Designing a 66-residue minibinder against bacterial FabZ

The chemical problem at this site is to cover a largely hydrophobic surface while also satisfying the exposed backbone groups of a β-strand, with charged residues around the rim. The target is FabZ, the 3-hydroxyacyl-[acyl-carrier-protein] dehydratase of bacterial fatty acid synthesis.

Target sequence: MFDINEIKNINKHRYPFLLLDRVLEYEEGKRAKGLKNVTINEAFFNGHFPEQPILPGVLIIESMAQLASILTKDMGNVLGFLSSIYNARFLKPVVPGDQLIIEVEIYQRVKNLYRIKAKAEVSEKKVAAANLGFIILNVNEIKGKMNE

Starting binder: GSLVFKYDLPVSEEEVKLLAKLLKDTYEAILEENDLSDIKVEVSIEKIKDNEDGLADYEITSRFYR

The two are predicted to dock like this:
Amino acid sequence: MFDINEIKNINKHRYPFLLLDRVLEYEEGKRAKGLKNVTINEAFFNGHFPEQPILPGVLIIESMAQLASILTKDMGNVLGFLSSIYNARFLKPVVPGDQLIIEVEIYQRVKNLYRIKAKAEVSEKKVAAANLGFIILNVNEIKGKMNE
Amino acid sequence: GSLVFKYDLPVSEEEVKLLAKLLKDTYEAILEENDLSDIKVEVSIEKIKDNEDGLADYEITSRFYR
Repeated sequence: MFDINEIKNINKHRYPFLLLDRVLEYEEGKRAKGLKNVTINEAFFNGHFPEQPILPGVLIIESMAQLASILTKDMGNVLGFLSSIYNARFLKPVVPGDQLIIEVEIYQRVKNLYRIKAKAEVSEKKVAAANLGFIILNVNEIKGKMNE
Repeated sequence: GSLVFKYDLPVSEEEVKLLAKLLKDTYEAILEENDLSDIKVEVSIEKIKDNEDGLADYEITSRFYR
């Protein structure tokens, strides 16, 4: 659905790591499925762990968050803030050579708060899951809250 | 004035430091892109309790200031 160049146009200026290689499925304002290839050449394996490279769980969470932010692409001049992470579970180690398949779904919206359930799989087996909260603010709302 | 967000996840100390750095860098890039770079971002970490297998519950606080 979206290749890396399209993802970079949506997300690149929001964070220094791009942890999402493709968007496989996209339903505007509802859900998305994405893909991250895990390769041996990624710098974070140097410290995690020298004898046995394992993808840090927080980078799985970050991949989930990056996919969730794709769901905001059609909402106008807004910024999304990851406001909460809860019920995070890391069920199986993820290693170089794995293909991480991530799914996110908005299951509740209260004004500008979006509650998202996320899961990640390798070879159709769940490796992680979490719930994310995103607060979506337009630029003027950000200026008002920070103008103190 | 400030925005404060808090996160709770069962991770190692190295992982929580990585997440804190990712949050700070991400928010700074977003603010710069939107001409809001006079807003400063601080991300701090506090351990709440130890869990099994070298993991712990951490509270991560993101604060935004002018």

All structures here are computed, and every effect on binding is a judgment from a predicted interface, not a measurement.

The binder's first strand runs along target residues 81 to 85. Its helix reaches from target V58 to L79, and its loops meet the target's C-terminal helix. Each candidate is built on and compared with the reference, the best design so far.

The first candidate combines E33F and L36Y. Binder E33, in the helix, only grazes target R14, while loop residue L36 rests on target I142 and K143. Relative to the reference, the pair seems to leave predicted complex formation unaffected. F33 lies against target K12, and Y36 against target L79, V139 and I142. Both rings apparently fit without net benefit, and neither is kept.

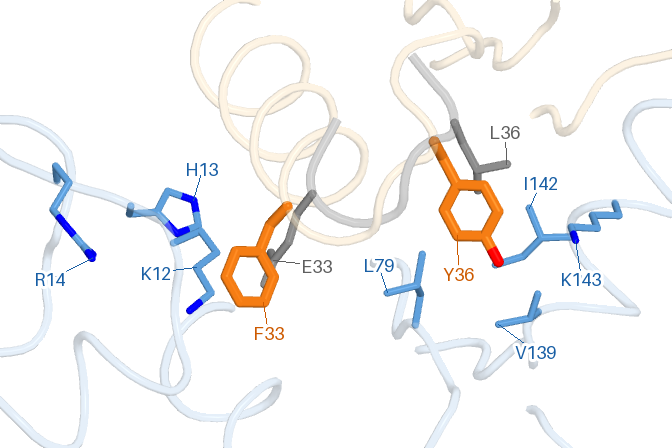
L36Y and E33F near target K12, L79, V139 and I142, with old side chains gray, new ones orange and target residues blue. Each close-up shows one of several predicted models, with close polar atoms joined by dashes; the text counts only contacts that most of the models share.

Next come E42D and F64L. Binder E42, on the second strand, has no lasting target contact, and F64, on the third, touches target F81 and M146. With these substitutions the modelled complex is tighter, and this becomes the reference. D42 still sits apart, L64 keeps F81, and binder L3 and L36 pick up target L137 and V139. The smaller leucine may let its neighbors settle, though the two substitutions are not separated.

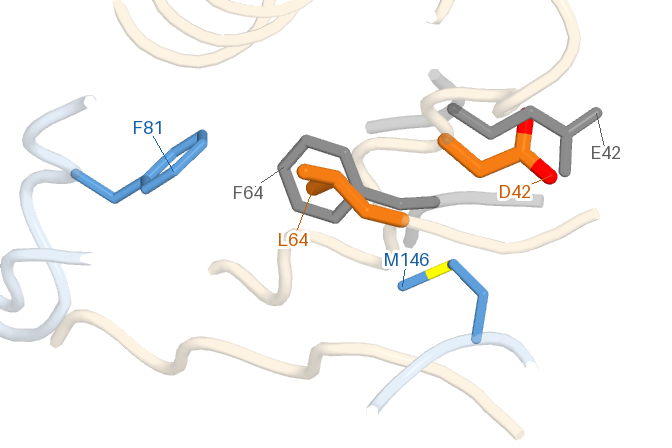
F64L and E42D, with target F81 and M146.

F5N and L9V both alter the first strand, where binder F5 covers target F81 and S83, and L9 brushes target V58 and A88. The predicted result is a large setback. Neither new residue holds a steady contact, the pose shifts, and the binder's N-terminus loses its hold on target L137, K145 and E148. Removing this much nonpolar surface plausibly unseats the strand.

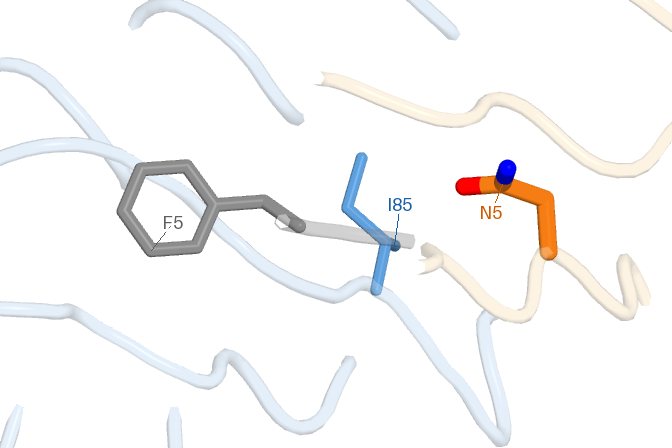
F5N with target I85, the old binder laid onto the new pose.

E33N and L36P follow. Binder E33 lightly touches target K12 and H13, and L36 lies on target V139, I142 and K143. Compared with the reference, they produce looser predicted binding. N33 only skims K12, and P36 has no lasting contact. Since tyrosine is tolerated at 36, proline's short reach or constrained backbone is a reasonable suspect, although N33 may contribute.

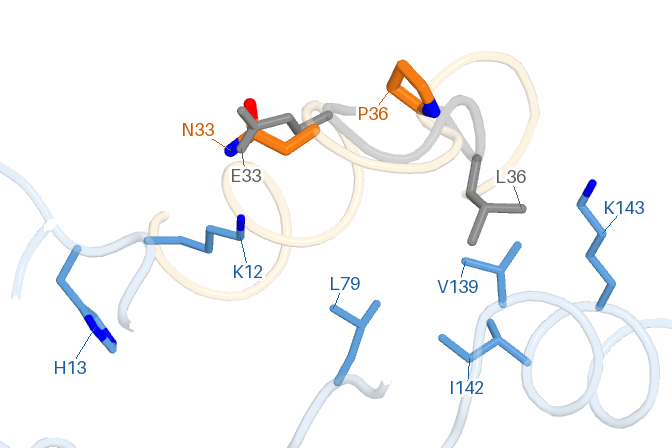
L36P and E33N, with target K12, V139, I142 and K143.

L64Q changes the binder leucine resting on target F81. Swapped into the reference, it severely impairs predicted binding. Q64 touches target M146 instead, while binder Y7 loses target S83 and binder L36 loses target V139. Phenylalanine and leucine both cover F81 from here, so the likely trouble is a polar amide in a nonpolar cluster.

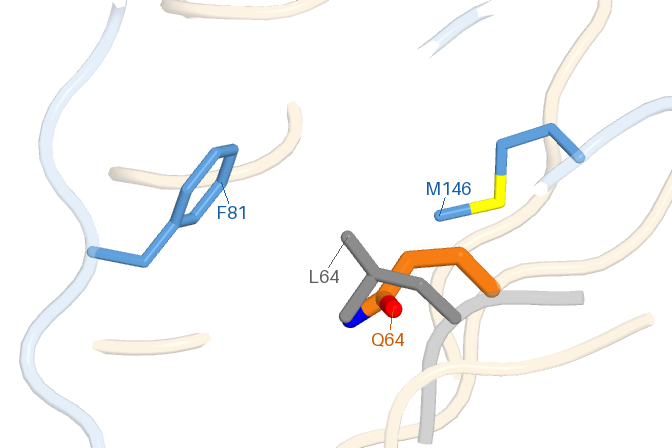
L64Q, with target F81 and M146.

D8N concerns a first-strand residue whose backbone hydrogen-bonds to the backbone of target I85. Predicted affinity afterward stands far above that of the reference, and N8 is carried forward. The hydrogen bond persists, and binder F5 regains a contact with target I135. These small changes hardly explain so large an effect. Removing a negative charge beside the paired strands may help, since asparagine has nearly the same shape as aspartate.

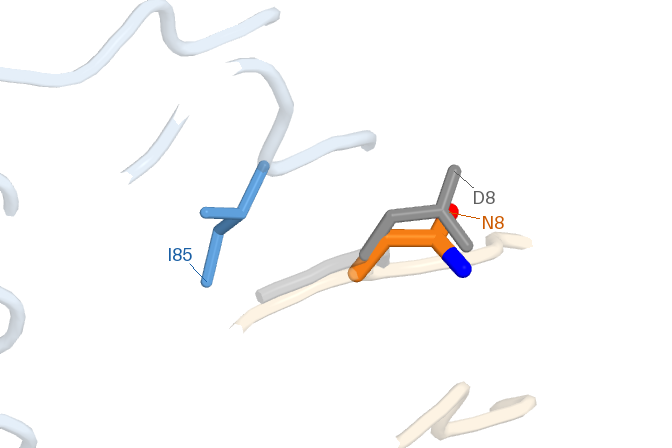
D8N, with target I85.

E15D and N34D lie toward opposite ends of the binder helix. E15 rests on target P56 and V58 and hydrogen-bonds to the backbone of target G57 and V58, while N34 touches target L79. The pair seems to strongly disfavor complex formation in the model. D15 still touches V58 but trades those bonds for one to target H48, and D34 moves to target V139. A new salt bridge from binder D35 to target K143 does not compensate. Aspartate is probably too short to reach the backbone site, though D34 may also cost something.

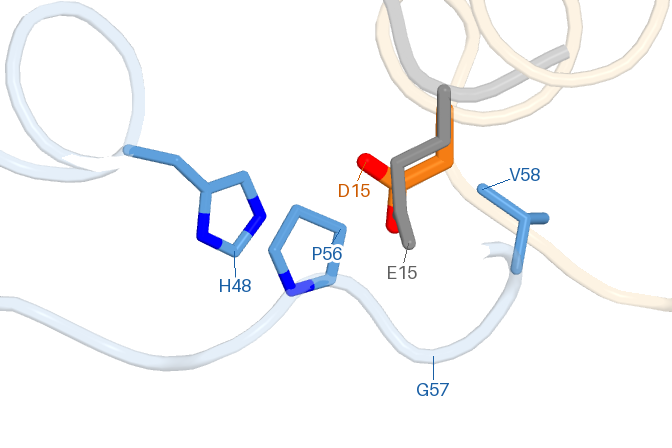
E15D, with target H48, P56, G57 and V58.

Another candidate pairs Y27L with I39M. In the binder helix, Y27 contacts target F81 and hydrogen-bonds to the backbone of target L82, and loop residue I39 touches target M146. With both introduced, the modelled complex is about as tight as before, so the reference stays. L27 keeps F81 without the hydrogen bond, and M39 spans target I142 and M146. Either that bond matters little or the added contacts offset its loss.

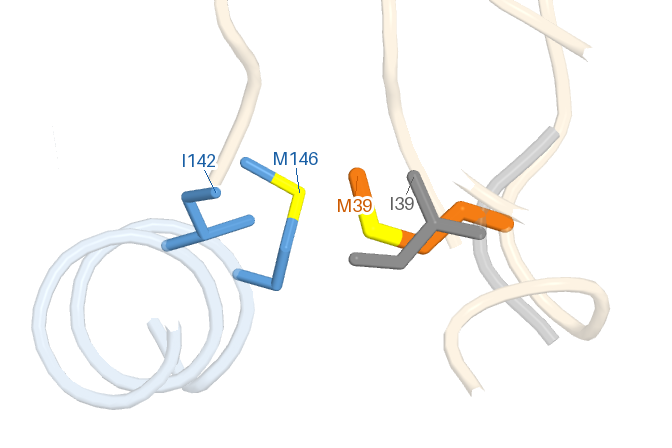
I39M, with target I142 and M146.

S2V and L9T replace two lightly engaged binder residues, S2 near target K145 and M146, and L9 near target V58 and A88. Computationally, this is a major setback. V2 grazes M146 and T9 grazes target A88 and F90. The backbone bond from binder N8 to target I85 disappears, as do binder L3's contacts with target L137 and K145. Leucine at 9 may support the strand more than its sparse contacts suggest, but V2 could share the blame.

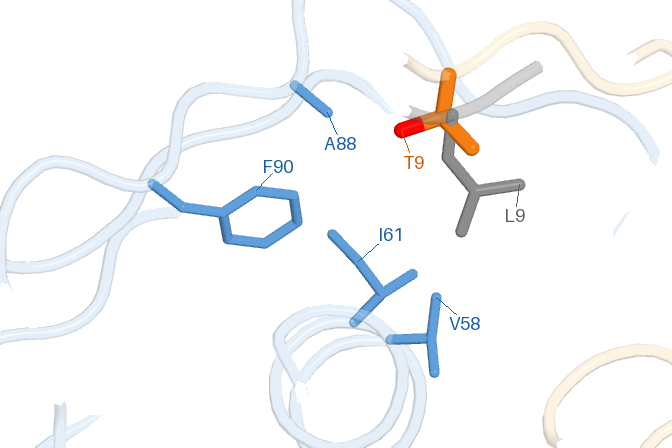
L9T, with target V58, I61, A88 and F90.

F5Y and L18F enlarge two binder side chains. F5 lies on target F81, S83 and I135, and helix residue L18 on target F17, V58 and L59. Together they produce much looser predicted binding than the reference. Y5 keeps its partners, F18 keeps only L59, and binder N8 loses its bond to target I85. The added hydroxyl or the bulkier ring may push the binder out of alignment.

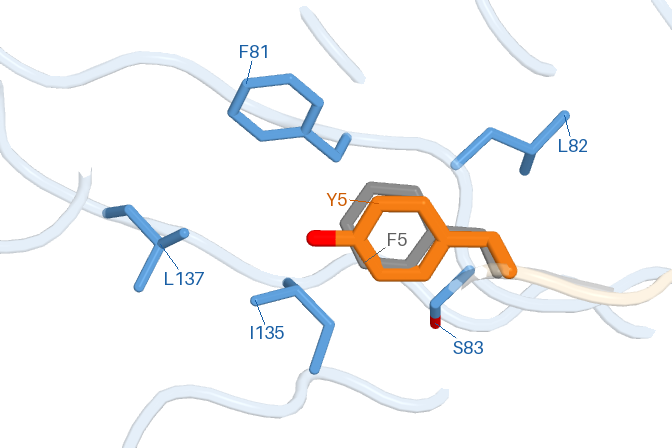
F5Y, with target F81, S83 and I135.

L18Q changes that same binder leucine alone, on target F17, V58 and L59. Placed in the reference, it does not appreciably alter predicted binding and is not kept. Q18 loses F17 but retains V58 and L59. A flexible polar side chain of similar size can evidently serve here, unlike at binder position 64.

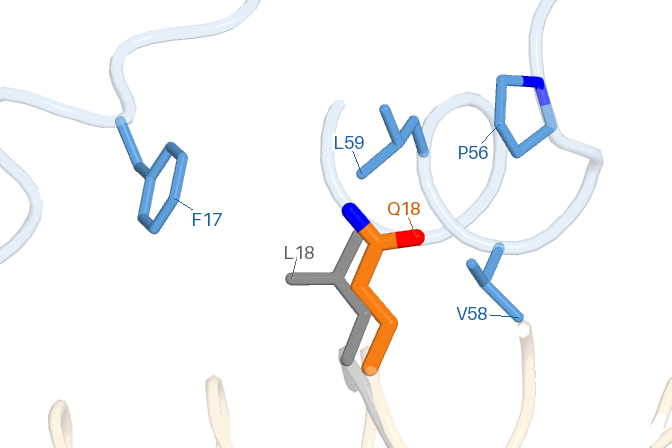
L18Q, with target F17, V58 and L59.

P10V and Y27F come next. Binder P10, in the first strand, sits on target A88, and Y27 has its contact with target F81 and its bond to target L82. Predicted affinity rises above that of the reference, and both are carried forward. V10 only brushes target F90, and F27 keeps F81 without the hydrogen bond. Binder L9 now packs on target I85 and binder I30 on F81, while binder F5 leaves target I135. Valine may suit the strand better than proline, or phenylalanine may suit the nonpolar patch, and the pair cannot distinguish these.

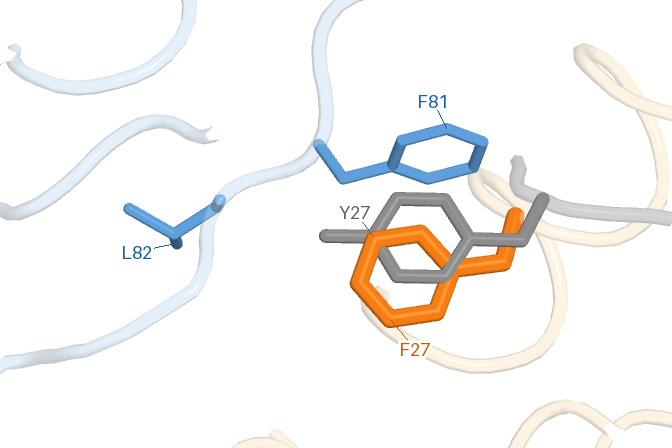
Y27F, with target F81 and L82.

L23F alters a binder helix residue in only faint contact with target L82. Relative to the reference, it seems to disfavor the modelled complex. F23 lies against target L82 and I85, but binder L18 loses target F17, and the salt bridge from binder E33 to target K12 breaks. The ring probably gains its own contacts by displacing the helix.

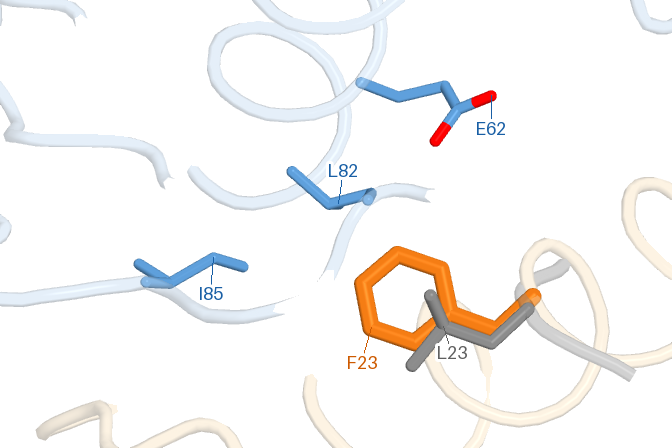
L23F, with target E62, L82 and I85.

K6N and L9K return to the first strand. Binder K6 skims target S83, S84 and I85, and L9 packs on I85. With these introduced, the predicted complex is much weaker. Both new residues make only glancing contacts, binder N8 loses its bond to I85, and binder V11 leaves target V58 and F90. A charge probably suits this hydrophobic spot poorly. Valine, threonine and lysine at 9 all accompany large predicted losses, though each comes with a second substitution.

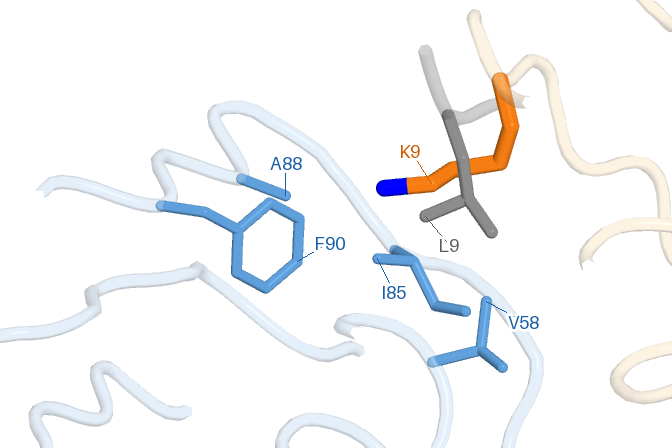
L9K, with target V58, I85, A88 and F90.

N8L and V11Y change the binder residue backbone-paired with target I85 and the one resting on target V58 and F90. The prediction is a large setback. Y11 keeps both partners, but L8 loses the hydrogen bond and scarcely reaches I85. Either a bulky tyrosine wedging the strand away or a poorly suited leucine could explain this.

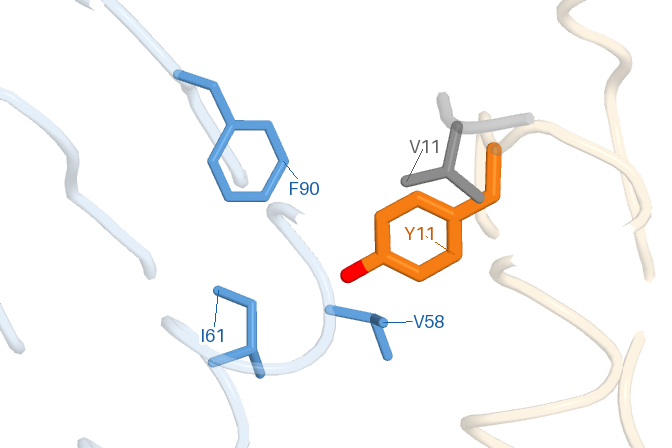
V11Y, with target V58, I61 and F90.

F27M replaces the binder ring lying on target F81. Compared with the reference, it produces roughly equivalent predicted binding, so F27 stays. M27 also contacts F81, which suggests that nonpolar coverage matters more here than aromaticity.

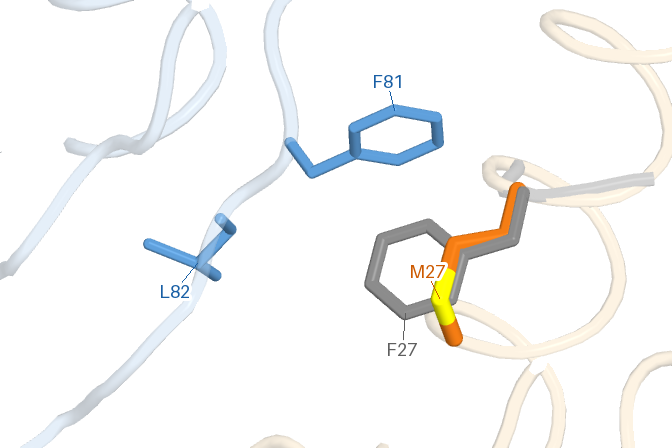
F27M, with target F81 and L82.

G1E and T26I affect the binder's N-terminus and helix. G1 makes backbone hydrogen bonds with target M146 and E148, and T26 touches and hydrogen-bonds to target H13. Swapped into the reference, they impair predicted binding. E1 loses those bonds and brings its negative charge close to E148. I26 leaves H13 for target E62, which binder L22 no longer touches. Charge repulsion and lost hydrogen bonds are both plausible causes.

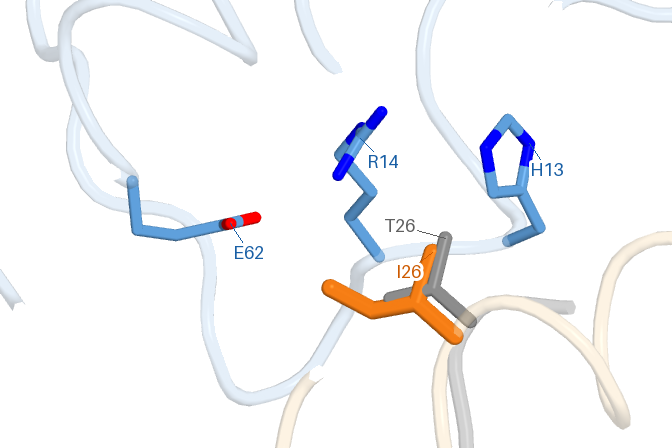
T26I, with target H13, R14 and E62.

The best design overall carries D8N, P10V, Y27F, E42D and F64L. Its interface is predicted with confidence, and its computed binding is far better than that of the start.

Final binder: GSLVFKYNLVVSEEEVKLLAKLLKDTFEAILEENDLSDIKVDVSIEKIKDNEDGLADYEITSRLYR

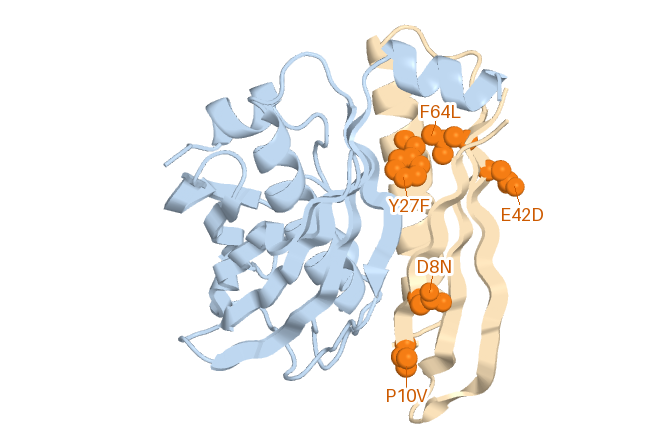
The final complex, target pale blue and binder pale orange, with side chains that differ from the start as orange spheres.

The predictions favor a binder strand that stays paired with the target, with Y7 bonded to the backbone of target L82 and position 8 to that of target I85. Asparagine is strongly preferred to aspartate at 8. Around that pairing, the favored design has phenylalanine at 5, leucine at 9 and valine at 10 and 11, although evidence for these comes from paired substitutions.

Target F81 calls for nonpolar neighbors, with leucine rather than glutamine at binder position 64 and phenylalanine or methionine at 27. Binder position 36 appears to need enough hydrophobic reach to meet target V139 and I142, while binder position 18 accepts leucine or glutamine. The polar contacts worth retaining are binder E15 to the backbone of target G57 and V58, binder T26 to target H13, and binder G1 to the target's C-terminus.

The predictions argue against extra bulk at binder position 23 and, less conclusively, against large rings at 11 and 18, proline at 36, a shortened acid at 15 and a negative charge beside target E148. Above all, they favor keeping the strand pairing intact over adding contacts elsewhere.